The target was an acylphosphatase from Halomonas, with the sequence MGQYCIRATVSGRVQGVGYRHAVRRQALESELTGYASNLANGDVEVVLCGNRERAERVADWLWQGPPPARVTQVELEEMAWCEYTAFTTD

The starting design was a 79-residue minibinder, with the sequence PPPPPPPPRRARRRRRRYVLSPEGAAILDRINAEYYRLQAEFRRAAGASGSPAERRALRAFEREFHRLRRAILARFLRQ

Predicted complex (target, then binder):
Amino acid sequence: MGQYCIRATVSGRVQGVGYRHAVRRQALESELTGYASNLANGDVEVVLCGNRERAERVADWLWQGPPPARVTQVELEEMAWCEYTAFTTD
Amino acid sequence: PPPPPPPPRRARRRRRRYVLSPEGAAILDRINAEYYRLQAEFRRAAGASGSPAERRALRAFEREFHRLRRAILARFLRQ
């Protein structure tokens, strides 16, 4: 029913601060699949797949992150549906 | 193991880029810091798990900060 997939590229102080782990917790609580991965340029890539309203709520939360994080930019792109079996981090 | 592949792009779908101005970023940072401070105070007052009423109040508090954050983003984002 909620077959929605969105990719977020998050910039700021977002690596080395527990960001990916915190995103995974948010995604699991919202029953989303996908991943959170550090990019070489210092950004974090997040893919959220599942119910649209839940995915949008987590995407809004990406601006907050865990306490050490400081987010200055989020780039969002709606993607074709992709089936992931879990939510993973690298 | 290698990172998962990115999903395929949707055809003819435009990307939305949200970048805060320096002023917006500073305001959001202060709002997030206040959220963490109030959340910690709320949890200290409520104890480990709290009553059902306290859990409802915490969720309402979190929803209110979510609305505030969205209002800040709507005001200070550039597209």
């Amino acid at each position: 029913m909620g077959q929605y997939c969105i990719r977020a590229t998050v910039s700021g102080r977002v690596q080395g601060v527990g960001y990916r782990h915190a995103v995974r917790r948010q995604a699991l609580e919202s029953e989303l699949t996908g991943y959170a991965s550090n990019l070489a340029n210092g950004d974090v890539e997040v893919v959220l797949c599942g119910n649209r309203e839940r995915a949008e709520r987590v995407a809004d939360w990406l601006w907050q992150g865990p306490p050490p994080a400081r987010v200055t930019q989020v780039e969002l792109e709606e993607m074709a549906w992709c089936e992931y079996t879990a939510f993973t981090t690298d | 193991p290698p990172p998962p592949p990115p999903p395929p792009r949707r055809a003819r779908r435009r990307r939305r880029r949200y970048v805060l101005s320096p002023e917006g970023a500073a305001i959001l940072d202060r709002i997030n810091a206040e959220y963490y401070r109030l959340q910690a105070e709320f949890r200290r007052a409520a104890g480990a798990s709290g009553s059902p009423a306290e859990r409802r109040a915490l969720r309402a508090f979190e929803r209110e900060f979510h609305r505030l954050r969205r209002a800040i983003l709507a005001r200070f984002l550039r597209q």

The binder's strand lay along target residues T72 to L76, pairing with them through backbone hydrogen bonds. Its two helices faced target D60, W63 and Q64 and the following loop and strand as far as R70, while its proline- and arginine-rich N-terminal tail passed target E78 and M79. Every structure and binding effect described here was predicted by computation rather than measured. Each mutant was compared with the parent sequence, meaning the best design up to that point.

## Mutant 1: Y35->R

Binder Y35, in the first helix, rested against target Q64. Computationally, the binder carrying Y35->R bound less favorably than the parent sequence. It could not be placed reliably on the target, so any advantage of a flat ring beside Q64 was only an inference.

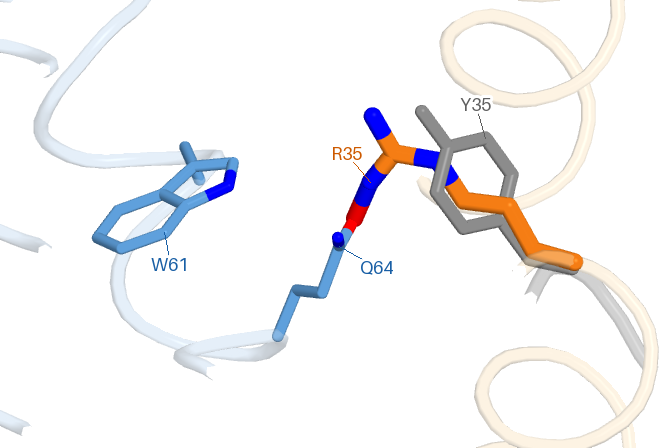
Y35->R near target W61 and Q64, with the old side chain gray, the new one orange and target residues blue. Dashes in these pictures mark polar contacts in a single prediction; a bond that most other predictions lack is treated as absent in the text.

## Mutant 2: R17->Y and L73->F

Binder R17, on the strand, lay against target Q73 and E75, and L73, in the second helix, touched target W63. With R17->Y and L73->F in place, the binder plausibly bound worse, according to the prediction. Its position was uncertain, and neither aromatic substitution could be blamed individually.

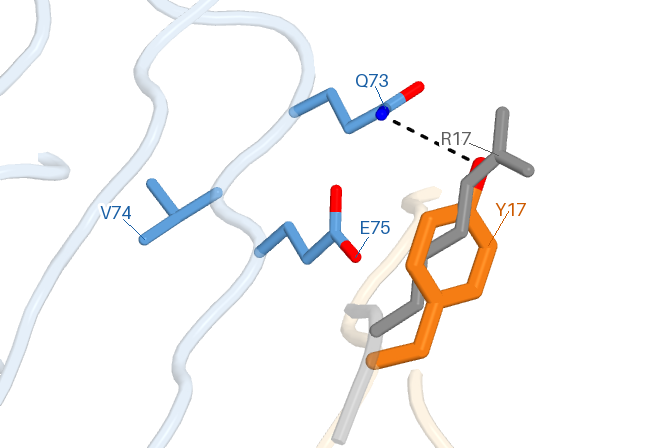
R17->Y with target Q73, V74 and E75.

## Mutant 3: R69->A and L73->A

R69->A and L73->A shortened two side chains in the second helix. R69 had hydrogen-bonded to target Q64 and the D60 backbone, and L73 had touched W63. The binder's predicted grip stayed about as it was. No dependable pose emerged, although the result suggested that neither side chain was essential at this stage.

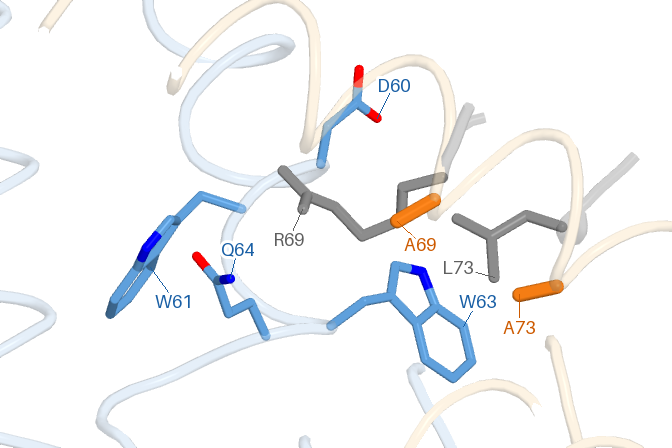
R69->A and L73->A with target D60, W61, W63 and Q64.

## Mutant 4: P7->T and D29->K

Binder P7, in the tail, grazed target Y35 and Y84, while D29, in the first helix, formed a salt bridge with target R70. After P7->T and D29->K, predicted affinity was roughly level with the parent sequence. The pose was unresolved, but tolerance of a charge reversal hinted that the bridge contributed little.

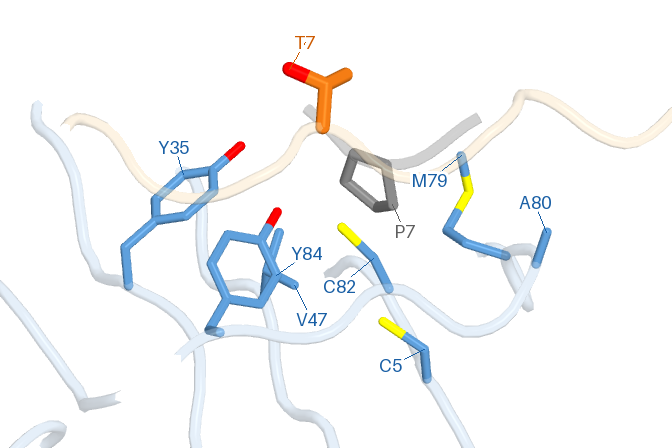
P7->T, laid onto the earlier design's pose, with target residues including Y35, M79 and Y84.

## Mutant 5: R9->Y and D29->P

This mutant combined R9->Y, at a tail residue that skimmed target M79 and A80, with D29->P, at the salt bridge to target R70. It was predicted to be neither appreciably stronger nor weaker. Y9 made no lasting contact, P29 still leaned on R70, and binder R69 lost its bond to the target D60 backbone. Again, the acid at position 29 seemed dispensable.

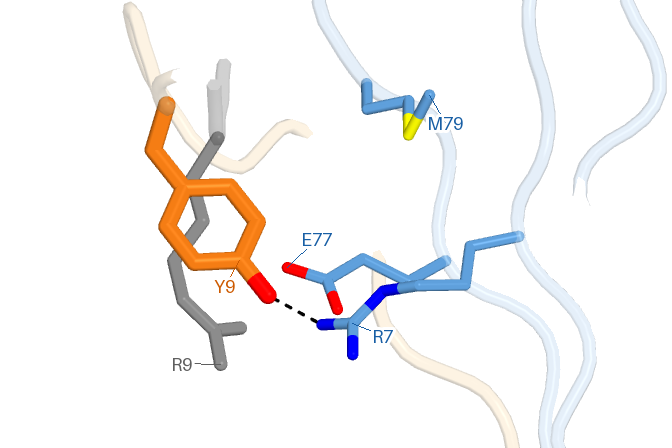
R9->Y with target R7, E77 and M79.

## Mutant 6: R13->K

Binder R13, just before the strand, lay against target E78. With R13->K, computed binding showed essentially no shift. Lysine kept the contact, probably because either long, positive side chain suited this acidic neighbor.

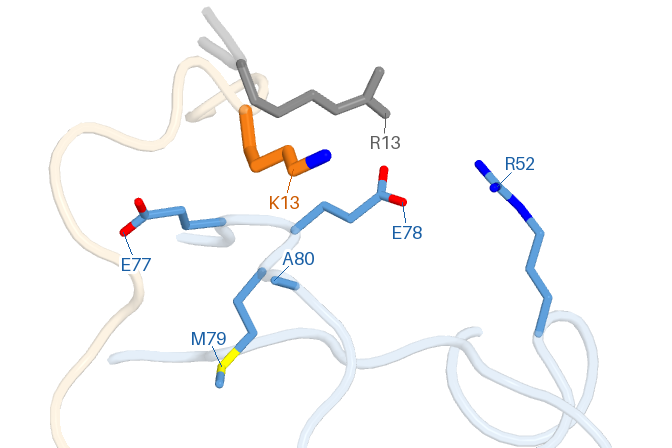
R13->K with target residues including E77, E78 and M79.

## Mutant 7: R17->L and Y36->Q

Binder R17 contacted target Q73 and E75. Y36, in the first helix, covered target Q64, P66 and P67 and hydrogen-bonded to the G65 backbone. Computationally, the binder carrying R17->L and Y36->Q compared unfavorably with the parent sequence. Its placement was unreliable. Losing either a ring against the prolines or a positive charge beside E75 could have been responsible.

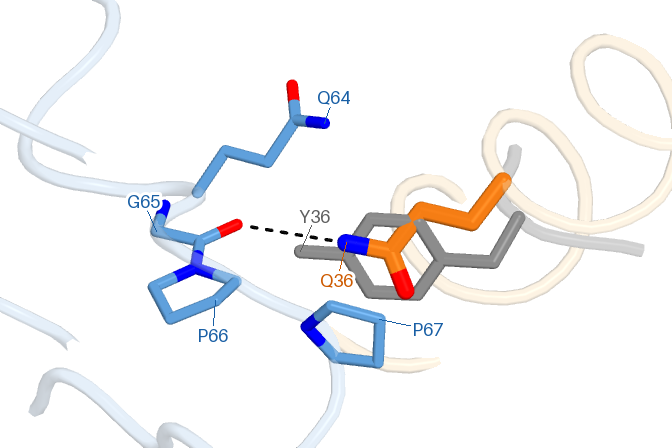
Y36->Q with target Q64, G65, P66 and P67.

## Mutant 8: D29->F

Binder D29 lay against target R70 and paired with its charge. With D29->F in place, the binder was predicted to bind far better, and this mutant became the parent sequence. F29 contacted both target A69 and R70, although the salt bridge and binder R69's bond to the D60 backbone were lost. A broad ring probably gained more by covering alanine and the arginine side chain than an exposed ion pair, competing with water, had provided.

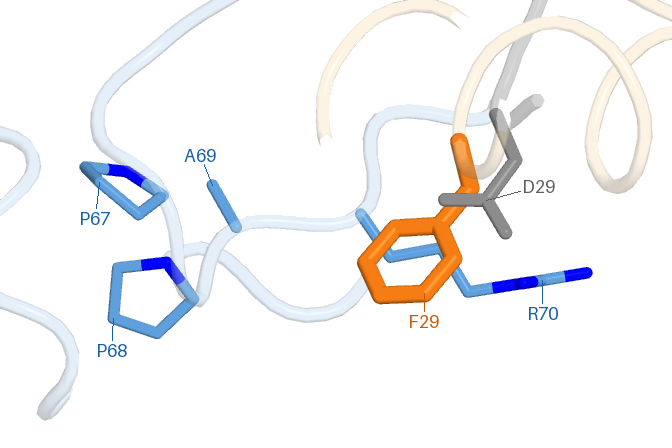
D29->F with target P67, P68, A69 and R70.

## Mutant 9: P8->S and F29->D

The binder was altered by P8->S, where the tail brushed target R7 and M79, and F29->D, where the ring covered target A69 and R70. Its modelled grip loosened greatly. S8 had no persistent contact, and D29 regained the salt bridge but not the packing on A69. Because this reversed the preceding gain, losing the ring was the likely cause.

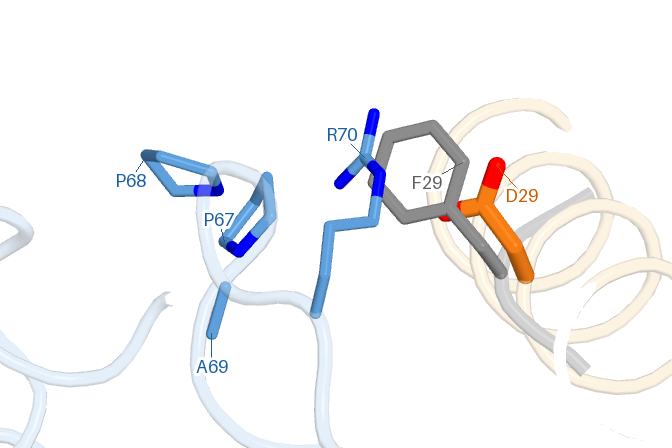
F29->D with target P67, P68, A69 and R70.

## Mutant 10: Y18->W

Binder Y18, on the strand, lay against target W63 and L76 and paired with the V74 backbone. After Y18->W, the binder showed a predicted loss in affinity. Tryptophan retained all these contacts, so they did not explain the loss, though the larger ring may have fitted less comfortably.

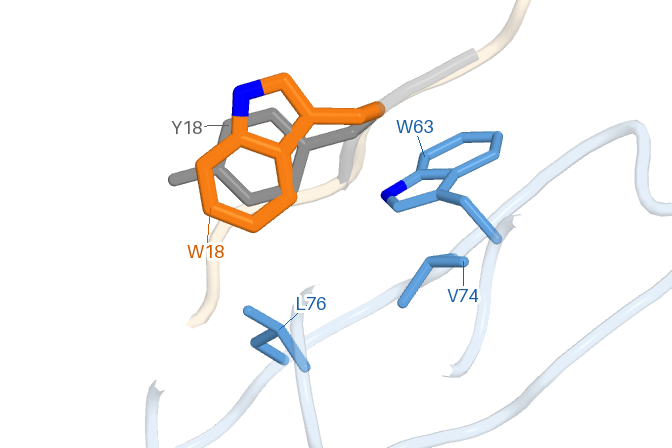
Y18->W with target W63, V74 and L76.

## Mutant 11: A25->P and F29->M

A25->P and F29->M both fell in the first helix, where A25 lightly touched target R70, V71 and T72, and F29 covered A69 and R70. The mutant was predicted to be much the weaker binder, and no trustworthy pose was obtained. Proline may have disturbed the helix, or flexible methionine may have been a poor substitute for a flat ring.

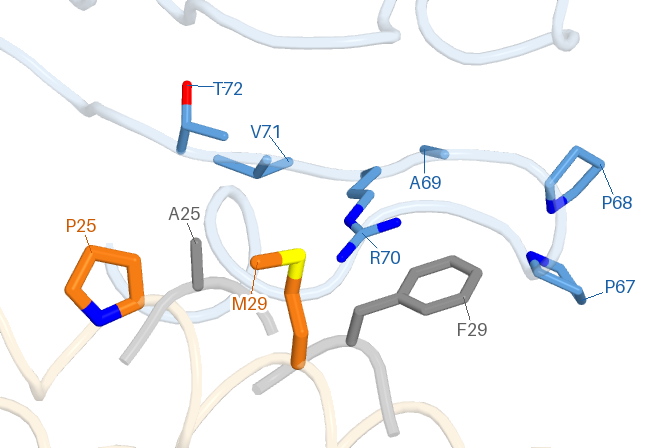
F29->M and A25->P with target residues P67 through T72.

## Mutant 12: Y18->V

Y18->V put a small, branched residue where the binder's ring met target W63 and L76. Predicted binding moved downward. V18 kept W63 and the backbone pairing with V74 but no longer reached L76, and binder L77 lost contact with W63. New tail contacts with target E78, C82 and Y84 did not compensate. Since tryptophan had also fared worse, tyrosine appeared to be about the appropriate size.

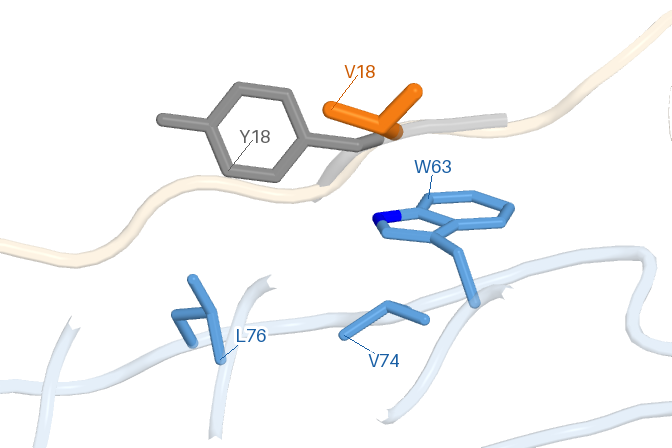
Y18->V with target W63, V74 and L76.

## Mutant 13: R9->A and F29->D

Binder R9 only grazed target M79, whereas F29 sat against A69 and R70. Computationally, the binder carrying R9->A and F29->D bound far less favorably than the parent sequence. A9 remained marginal, and D29 again bridged to R70 without covering A69. A second large loss, with a different accompanying mutation, reinforced the case for phenylalanine.

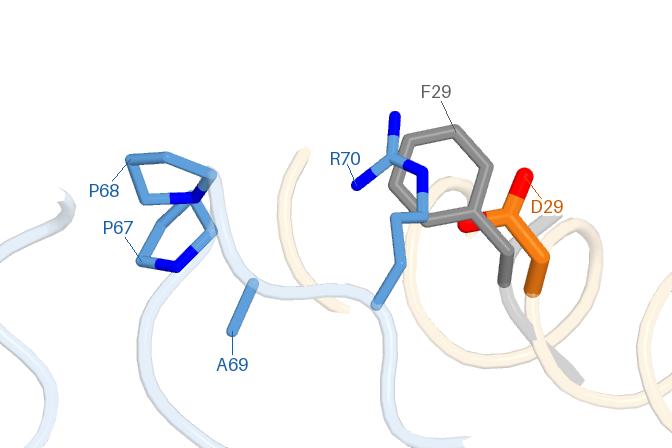
F29->D with target P67, P68, A69 and R70.

## Mutant 14: P4->I and A26->D

Binder P4, in the tail, had no stable target contact, and A26, in the first helix, just reached target R70. With P4->I and A26->D in place, the prediction was for better binding, and both were carried forward. I4 settled against target Y35, S37, T88, T89 and D90. Binder P5 gained packing on Y84 and T88, and P6 gained a backbone hydrogen bond to Y84. D26 still touched R70 only lightly. Hydrophobic anchoring of the tail was a plausible explanation, but the complementary charge of D26 could also have helped.

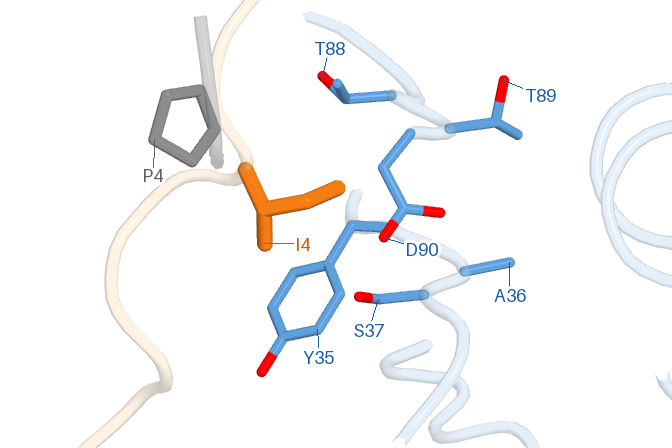
P4->I with target Y35, A36, S37, T88, T89 and D90.

## Mutant 15: I4->F and G50->P

The binder was altered by I4->F, at the tail's contact with target Y35, S37 and T88 to D90, and G50->P, at a loop residue with no regular target contact. Its predicted grip tightened, and this mutant became the parent sequence. F4 lay against target Y84 and T88. Binder P5 traded its packing for a backbone hydrogen bond to Y84, and P7 reached target V47 and M79. The ring may have seated the tail better, or P50, still away from the target, may have stiffened its loop.

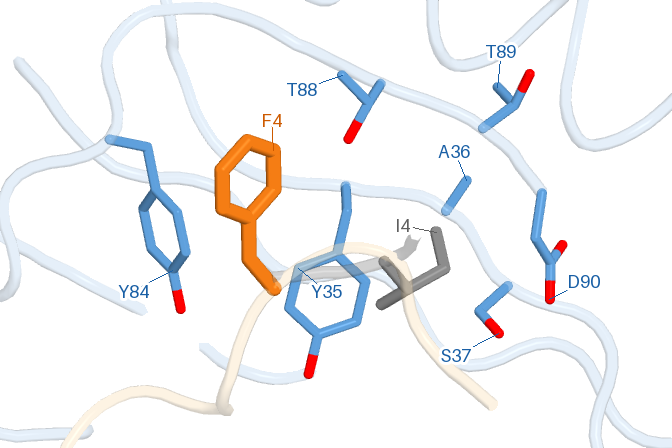
I4->F with target residues including Y35, S37, Y84 and T88.

## Mutant 16: Y18->W and Y35->R

Binder Y18 contacted target W63, V74 and L76, and binder Y35 rested on Q64. After Y18->W and Y35->R, predicted affinity fell sharply. W18 preserved the tyrosine's contacts, and R35 added a hydrogen bond to Q64. In the tail, F4 and P5 gained packing, but P5 lost its bond to target Y84 and P7 left V47 and M79. Each mutation had been unfavorable alone, so their costs probably combined.

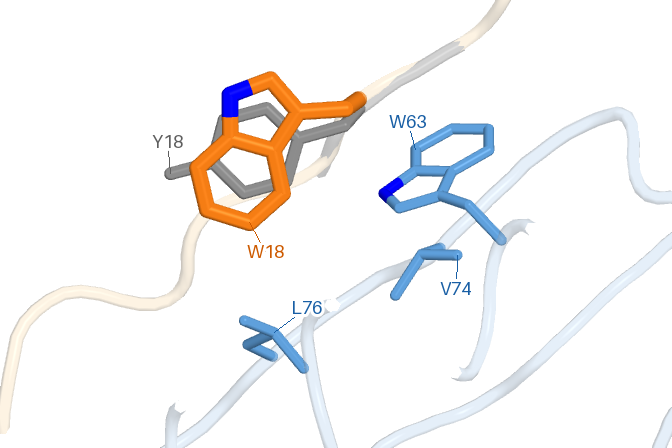
Y18->W with target W63, V74 and L76.

## Mutant 17: Y35->R and R70->H

This mutant paired Y35->R, beside target Q64, with R70->H, at a second-helix residue that by then only brushed target D60. It was predicted to be the weaker binder. R35 hydrogen-bonded to Q64, while binder H70, H66 and R69 made new polar contacts with D60. However, binder N32 lost its bond to the Q64 backbone, and R69 its packing on Q64. Extra polar bonds apparently could not replace the tyrosine, although the effect of H70 was not isolated.

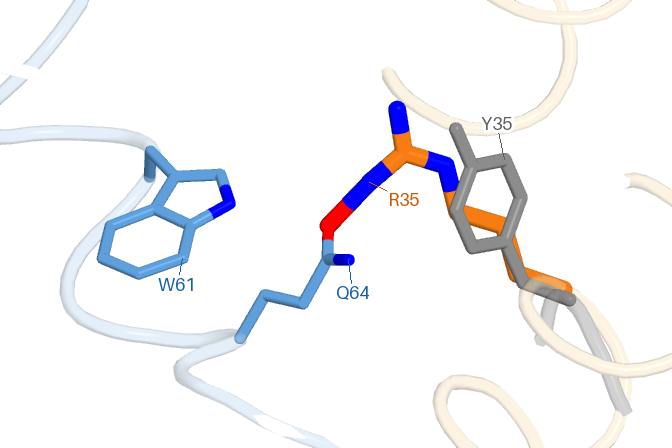
Y35->R with target W61 and Q64.

## The final design and the target's preferences

The best design was mutant 15, carrying P4->F, A26->D, D29->F and G50->P. It had a confidently modelled interface and was predicted to bind far better than the starting design. Its sequence was PPPFPPPPRRARRRRRRYVLSPEGADILFRINAEYYRLQAEFRRAAGASPSPAERRALRAFEREFHRLRRAILARFLRQ

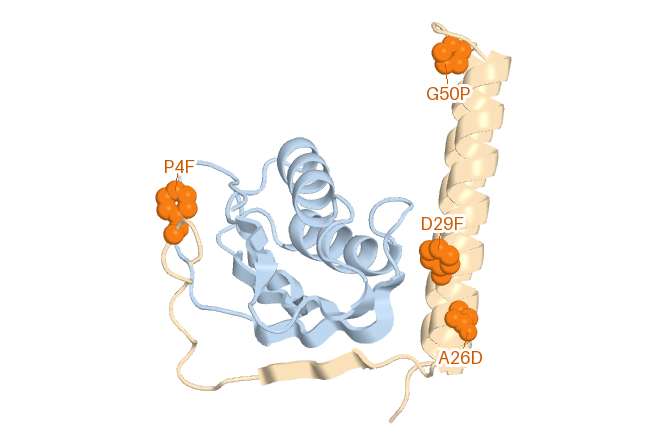
The final complex, with the target pale blue, the binder pale orange and side chains differing from the start as orange spheres.

The predictions favored a binder strand paired with target T72, V74 and L76, beside a hydrophobic cluster in which binder Y18, L20, L28, L73 and L77 surrounded target W63. Tyrosine suited position 18 better than a larger or smaller residue. Binder N32, Y35 and Y36 engaged target Q64, with Y36 extending over the proline loop.

The clearest preference was for phenylalanine at binder position 29, against target A69 and R70. Nearby, binder D26 formed a salt bridge with R70 in the final model. A hydrophobic residue at position 4, with F4 against target Y84 and T88, and proline at position 50 were also favored, although neither was tested alone. Basic tail residues complemented target E77 and E78, with lysine tolerated at position 13.

The predictions argued against aspartate at binder position 29, tryptophan or valine at 18, and arginine at 35. They also urged caution over replacing R17 or Y36, or placing proline at 25, all of which were tried only in double mutants. At positions 29 and 35, aromatic packing was favored over an added salt bridge or hydrogen bond.